Design review of a minibinder against tRNA-specific adenosine deaminase

This site on an Actinomycetes tRNA-specific adenosine deaminase posed the problem of binding a highly charged surface. Arginine-rich loops, interspersed with acidic and hydrophobic residues, lay beside a strand, and any polar group that a binder covered there would need a partner to replace water.

Target sequence: MSAPQSGPLSGSSPSATPDPLRDPWIAPMRRALGEAARATGTGDVPVGAVVLSADGTVLGTGHNEREATGDPTAHAEVLALRAAARATGEWRLTGATLVVTLEPCTMCAGAIVLSRVDRVVYGARDAKAGAVGSLWDVVRDRRLNHRPEVITGVLENECAERLTAFFRDR

Starting 73-residue minibinder: QSLAELEAYAREHLARAGYADADIESSAKKFPPSSDVAWKLRVVVRDDNGDLFEKTFYLKRDGKIYDYSRQIN

Backbone model:
């Protein structure tokens, strides 16, 4: 008899139930959180993003760089999408997934749709500027010809805490 | 934390994507106490191109909601 798997259900918290929708995105979200941490050194809001190929290869990463570069469009999502496009040599990111720690704003949601990614995954909601459910829904509008699959709430509490901690220290 | 609250939440979110109440067809499932999810609300909508999308809202026992959406045709 094999030892009990040390999976999420053995002897741990009752909340350790497998979630096949969100569990595959936990590790990618931790990579995005690692990117987010790099933004704080320049005083940028700690948002991070990664773009994955269909087989899970990292095609691009990004973190907020508005303060670092003086570029008003230097959001994590835009930078990650541009890096992925450079790495593949294609503007159309077919099969790709964008994973980002914070709900995209209207600018980034537009970039997501136009990049043709298959999926968007985000952590924390953005009540003030969120355009993927909170204030607007730019990526799921009924008039669009192309809409990514959307998964929300991946490591939501951890993603939100990074933002709370950043603003508490300012 | 009730199904009625989840239904109101879903209606507001779907309206942001342009769907009125008449466009919305839904079903709910209650989960046993052992799950950290209390309710699942599955919605199917038809967009302006005639394509079908599944949108699923999950109400957790701590009151938080996450959602999932994909094309199903």

All structures and outcomes described here came from computation, not measurement.

In the starting model, the binder's first helix lay against target residues Gly133 to Trp136, and its fourth strand made backbone hydrogen bonds with target Val150 and Thr152. The end of its second strand and the following loop faced target Arg142 and Arg147. This design served as the current lead at the outset.

Trial 1. The binder received the loop mutation aspartate 48 to tryptophan. The aspartate had lain against target Arg142 and Arg143, forming a salt bridge and a backbone hydrogen bond with Arg142. The predicted outcome for binding was a steep decline, and the mutation was dropped. Tryptophan still touched Arg142 and bonded to its backbone, but the salt bridge vanished, as did the links from binder Asp23 to Arg142 and binder Asn49 to target Leu144. A bulky neutral ring probably suited this cationic patch poorly.

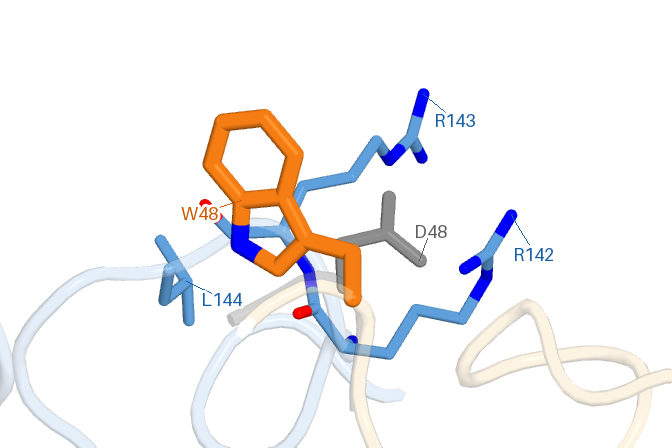
Aspartate 48 to tryptophan near target Arg142, Arg143 and Leu144, with the old side chain gray, the new one orange and target residues blue. Each close-up shows one of several predicted models, with close polar atoms joined by dashes; the text counts only contacts that most of the models share.

Trial 2. This trial combined arginine 16 to lysine, aspartate 36 to lysine and aspartate 67 to glutamate. Binder Arg16, in the first helix, had contacted target Gly133 through Trp136, while loop residue Asp36 had no lasting partner. Asp67, in the fourth strand, had paired with target Arg125, Arg140 and Thr152. The combination was predicted to be a large setback and was discarded. Lys16 lost packing against Ser134, Glu67 kept the salt bridges but lost the side-chain bond to Thr152, and binder Lys55 approached the like-charged target Arg140. No single mutation could be blamed.

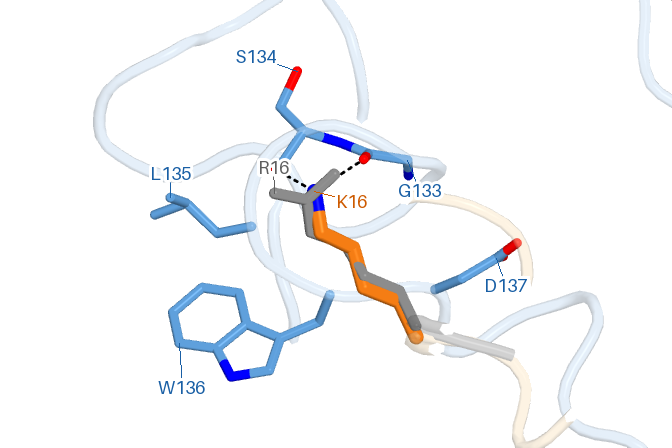
Arginine 16 to lysine beside target Gly133 through Asp137.

Trial 3. Phenylalanine 53 to tryptophan enlarged a third-strand ring that had rested against target Arg147. Benchmarked against the current lead, the variant ranked higher for predicted binding and replaced it. Trp53 reached target Pro148 as well as Arg147, and binder Ala17 gained contact with target Arg140. The extra contact may have helped, though this did not establish a need for the larger ring.

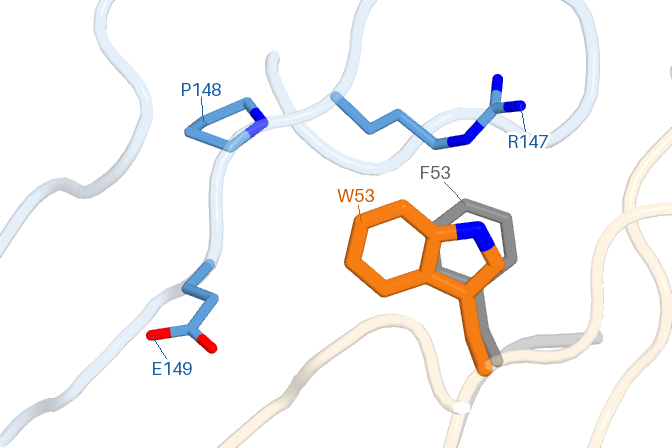
Phenylalanine 53 to tryptophan beside target Arg147, Pro148 and Glu149.

Trial 4. The mutations were histidine 13 to leucine, aspartate 47 to glutamine and serine 69 to aspartate. First-helix His13 had hydrogen-bonded to target Gly133, second-strand Asp47 had formed a salt bridge with target Arg147, and fourth-strand Ser69 had paired backbones with target Val150. With these mutations, the binder was expected to grip far worse, so none was kept. Gln47 offered Arg147 a hydrogen bond in place of the bridge, Leu13 lost the Gly133 bond, and both Leu13 and Asp69 touched target Arg140. Lost charge pairing was a plausible cause, but was not isolated.

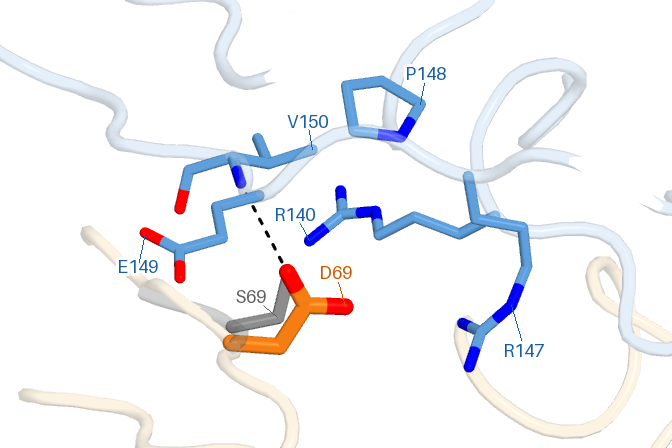
Serine 69 to aspartate near target Arg140 and Arg147 through Val150.

Trial 5. Tryptophan 53 to isoleucine removed the binder ring lying against target Arg147 and Pro148. The computed outcome for binding was essentially no change, and tryptophan stayed. Isoleucine only grazed Arg147, and binder Asp23 lost its salt bridge to target Arg142. Neither the ring nor that bridge seemed essential, so the contacts did not fully explain the earlier gain from tryptophan.

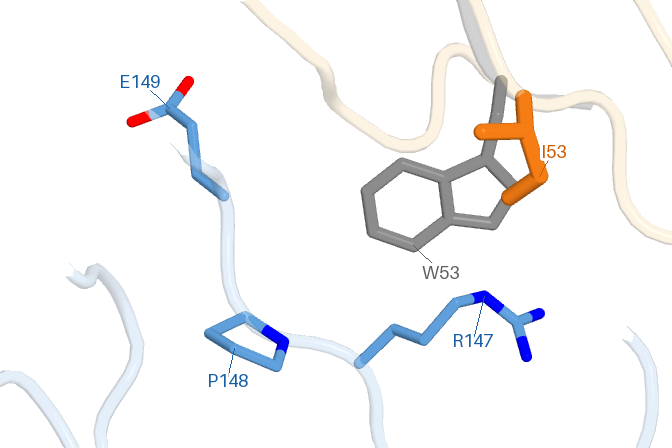
Tryptophan 53 to isoleucine beside target Arg147, Pro148 and Glu149.

Trial 6. Glycine 18 to lysine added a side chain to a binder loop position that had only brushed target Arg142. By prediction it was a wash, and glycine remained. Lys18 lay against target Arg142 and Arg143, with its positive charge near the latter. Added packing and repulsion may have cancelled.

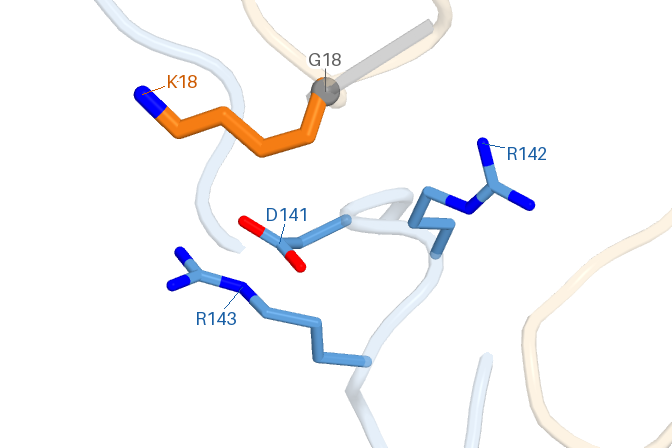
Glycine 18 to lysine near target Asp141, Arg142 and Arg143.

Trial 7. Aspartate 47 to arginine reversed the charge of the second-strand residue that touched target Arg142 and paired with Arg147. Against the current lead, the variant ranked far lower for predicted binding and was set aside. The modelling yielded no reliable bound arrangement from which to read new contacts. Repulsion between the new arginine and the target's own was a likely explanation.

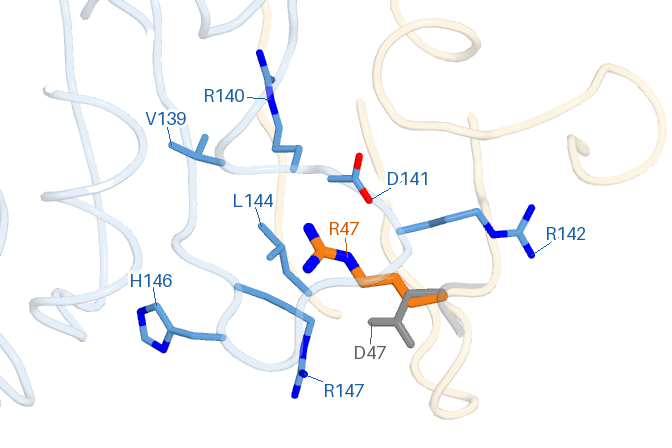
Aspartate 47 to arginine, with target residues including Arg140, Arg142 and Arg147.

Trial 8. Isoleucine 65 to glutamate altered a fourth-strand residue whose backbone had hydrogen-bonded to target Arg125. With this mutation, the modelled binder gripped about as well as before, and isoleucine was retained. Glu65 made only glancing contact with target Arg125 and Glu156. Elsewhere, binder Ser35 gained a bond to target Thr17, while binder Asp23 lost its salt bridge. The side chain at position 65 apparently contributed little.

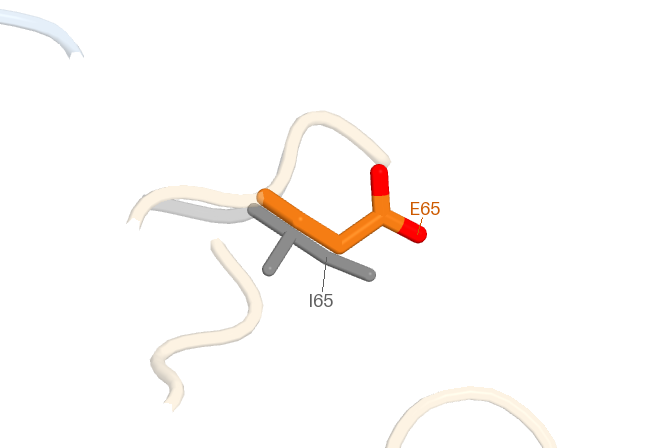
Isoleucine 65 to glutamate, with no target residue near enough to be drawn.

Trial 9. The mutation aspartate 47 to tyrosine put a neutral ring where the binder had formed its salt bridge to target Arg147. The predicted outcome was a large decline in binding, and aspartate stayed. Tyr47 spread across target Arg140, Asp141, Arg142 and Arg147 and bonded to the Arg140 backbone. Binder Asp51 took up a bridge to Arg147, while binder Asn49 lost its bond to target Leu144. Broader contact and a substitute bridge seemingly could not replace a compact acid at position 47.

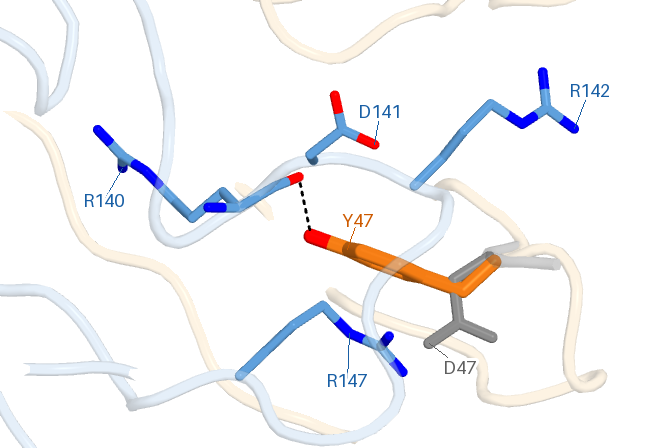
Aspartate 47 to tyrosine among target Arg140, Asp141, Arg142 and Arg147.

Trial 10. Tyrosine 9 to phenylalanine, arginine 16 to lysine and tryptophan 53 to phenylalanine came together. First-helix Tyr9 had hydrogen-bonded to target Arg125, Arg16 had contacted target Gly133 through Trp136, and Trp53 had covered target Arg147 and Pro148. The set was computed to be a wash and was not adopted. Phe9 touched Arg125 without the hydrogen bond, Lys16 kept the bonds to the target backbone, and Phe53 lost Pro148. These conservative swaps appeared tolerable, although opposing effects could have been hidden.

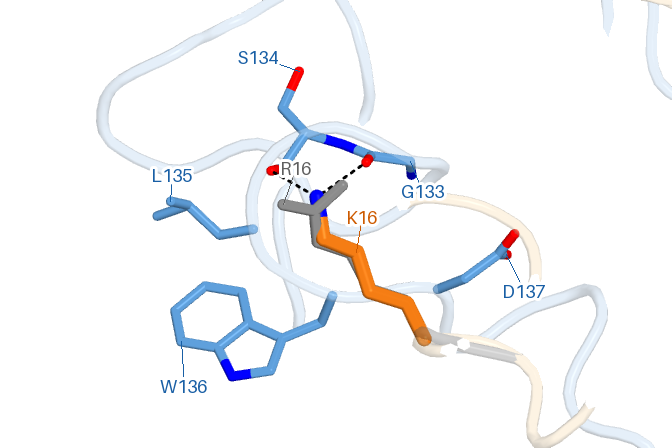
Arginine 16 to lysine near target Gly133 through Asp137.

Trial 11. Lysine 55 to arginine changed a third-strand residue that had scarcely reached target Arg140. Compared with the current lead, the variant ranked higher for predicted binding and was carried forward. Arg55 formed a salt bridge with target Asp137 and lay against Arg140 despite their like charges. Its longer side chain and flat guanidinium group probably let it reach the acid while resting against the neighboring arginine.

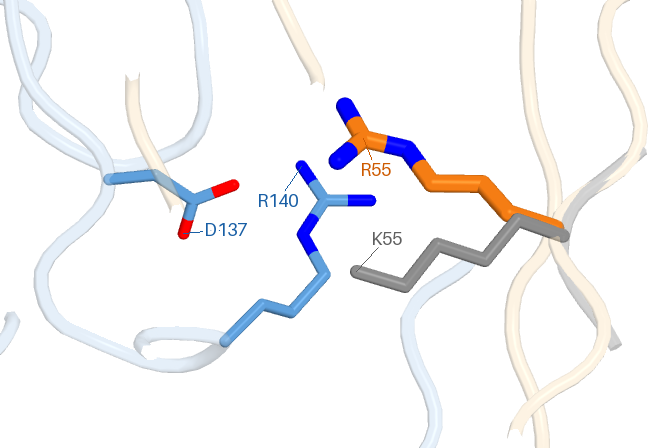
Lysine 55 to arginine beside target Asp137 and Arg140.

Trial 12. Arginine 16 to lysine was tried alone. The binder's arginine had bonded to the backbone of target Gly133 and Ser134 and leaned against Ser134, Leu135 and Trp136. With lysine, the binder was predicted to grip about the same, so arginine remained. Lys16 preserved the hydrogen bonds but packed only against Leu135. The wider packing therefore seemed dispensable, and this mutation alone was unlikely to explain trial 2.

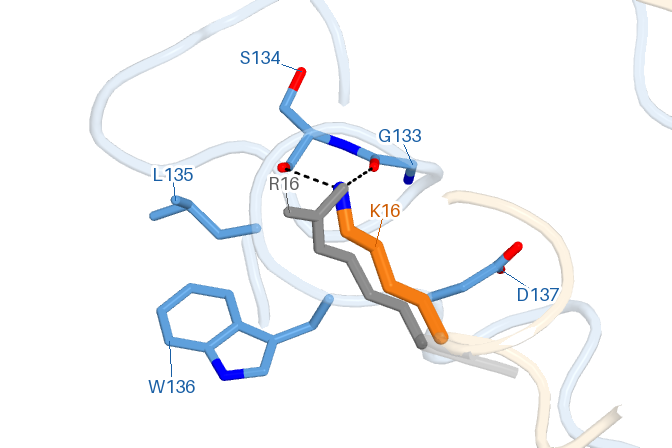
Arginine 16 to lysine alongside target Gly133 through Asp137.

Trial 13. The mutations were glutamate 12 to aspartate, aspartate 67 to glutamate and tyrosine 68 to histidine. First-helix Glu12 had no persistent target contact. In the fourth strand, Asp67 had engaged target Arg125, Arg140 and Thr152, and Tyr68 had rested on target Leu21, Glu149 and Ile151. The predicted outcome for binding was an improvement, and all three entered the current lead. His68 kept the packing and hydrogen-bonded to Glu149, as tyrosine had in the starting model. Glu67 retained the salt bridges, and Asp12 still had no steady partner. The histidine bond may have helped, but credit could not be assigned. Glu67, also present in trial 2, was evidently acceptable in this combination.

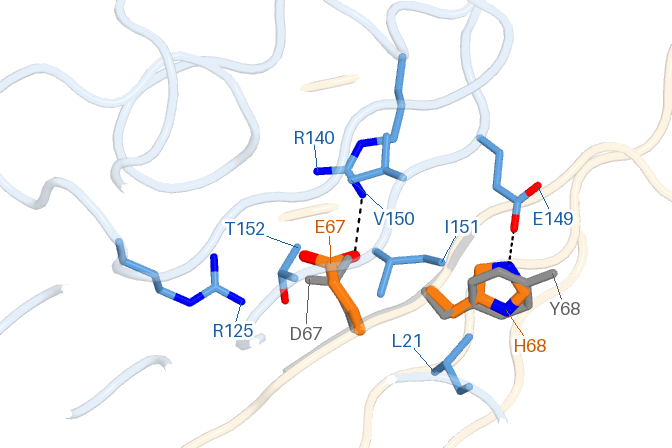
Aspartate 67 to glutamate and tyrosine 68 to histidine near target Leu21, Arg125, Arg140 and Glu149 through Thr152.

Trial 14. Lysine 64 to asparagine shortened a fourth-strand residue that had hydrogen-bonded to target Asn157. The mutation was predicted to make little difference and was not kept. Asn64 touched and bonded to target Glu156 instead, probably an even exchange of polar partners.

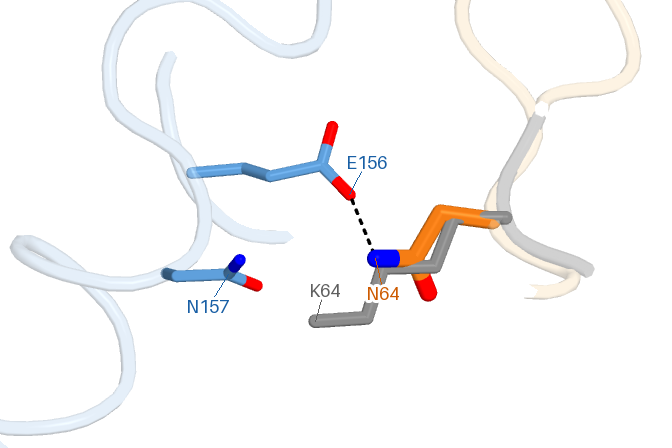
Lysine 64 to asparagine beside target Glu156 and Asn157.

Trial 15. Histidine 13 to asparagine replaced a first-helix ring that had touched target Gly133 and bonded to its backbone. The variant ranked about level with the current lead for predicted binding, and histidine stayed. Asn13 only skimmed target Gly133 and Asp137, suggesting that the histidine's bond mattered little.

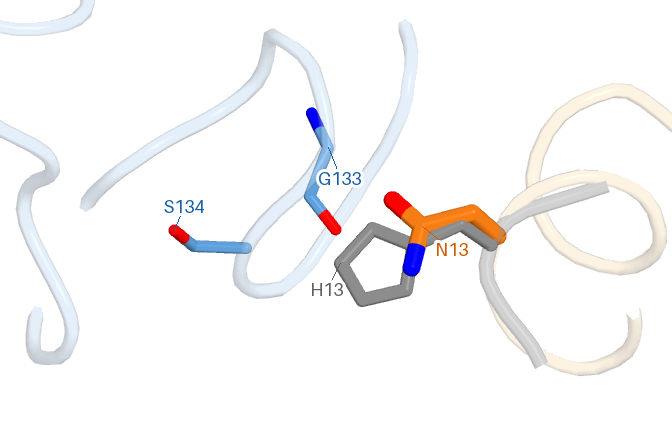
Histidine 13 to asparagine near target Gly133 and Ser134.

The best design overall came from trial 13 and ranked far above the start for predicted binding, with a confidently modelled interface. It carried glutamate 12 to aspartate, phenylalanine 53 to tryptophan, lysine 55 to arginine, aspartate 67 to glutamate and tyrosine 68 to histidine.

Final sequence: QSLAELEAYARDHLARAGYADADIESSAKKFPPSSDVAWKLRVVVRDDNGDLWERTFYLKRDGKIYEHSRQIN

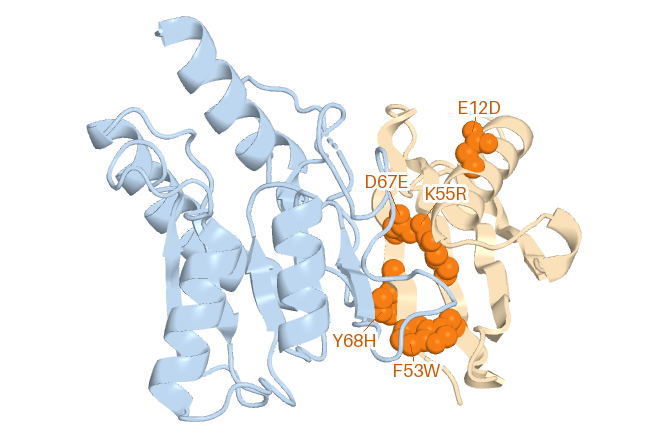
The final complex, with the target pale blue, the binder pale orange and side chains that differ from the start as orange spheres.

The predictions most clearly favored aspartates at binder positions 47 and 48, facing target Arg147 and Arg142, and arginine at 55, reaching target Asp137. The favored designs kept the fourth strand paired with target Val150 and Thr152, an acid at 67 for target Arg125 and Arg140, and a ring able to hydrogen-bond at 68. Tryptophan was preferred to phenylalanine at 53 when tested alone, although isoleucine did about as well as tryptophan. Position 16 accepted arginine or lysine, and positions 13, 18, 64 and 65 tolerated the single mutations tried. Above all, the predictions argued against replacing the acid at 47 with a positive charge, or the acid at either 47 or 48 with a bulky aromatic, even when the ring covered more of the target.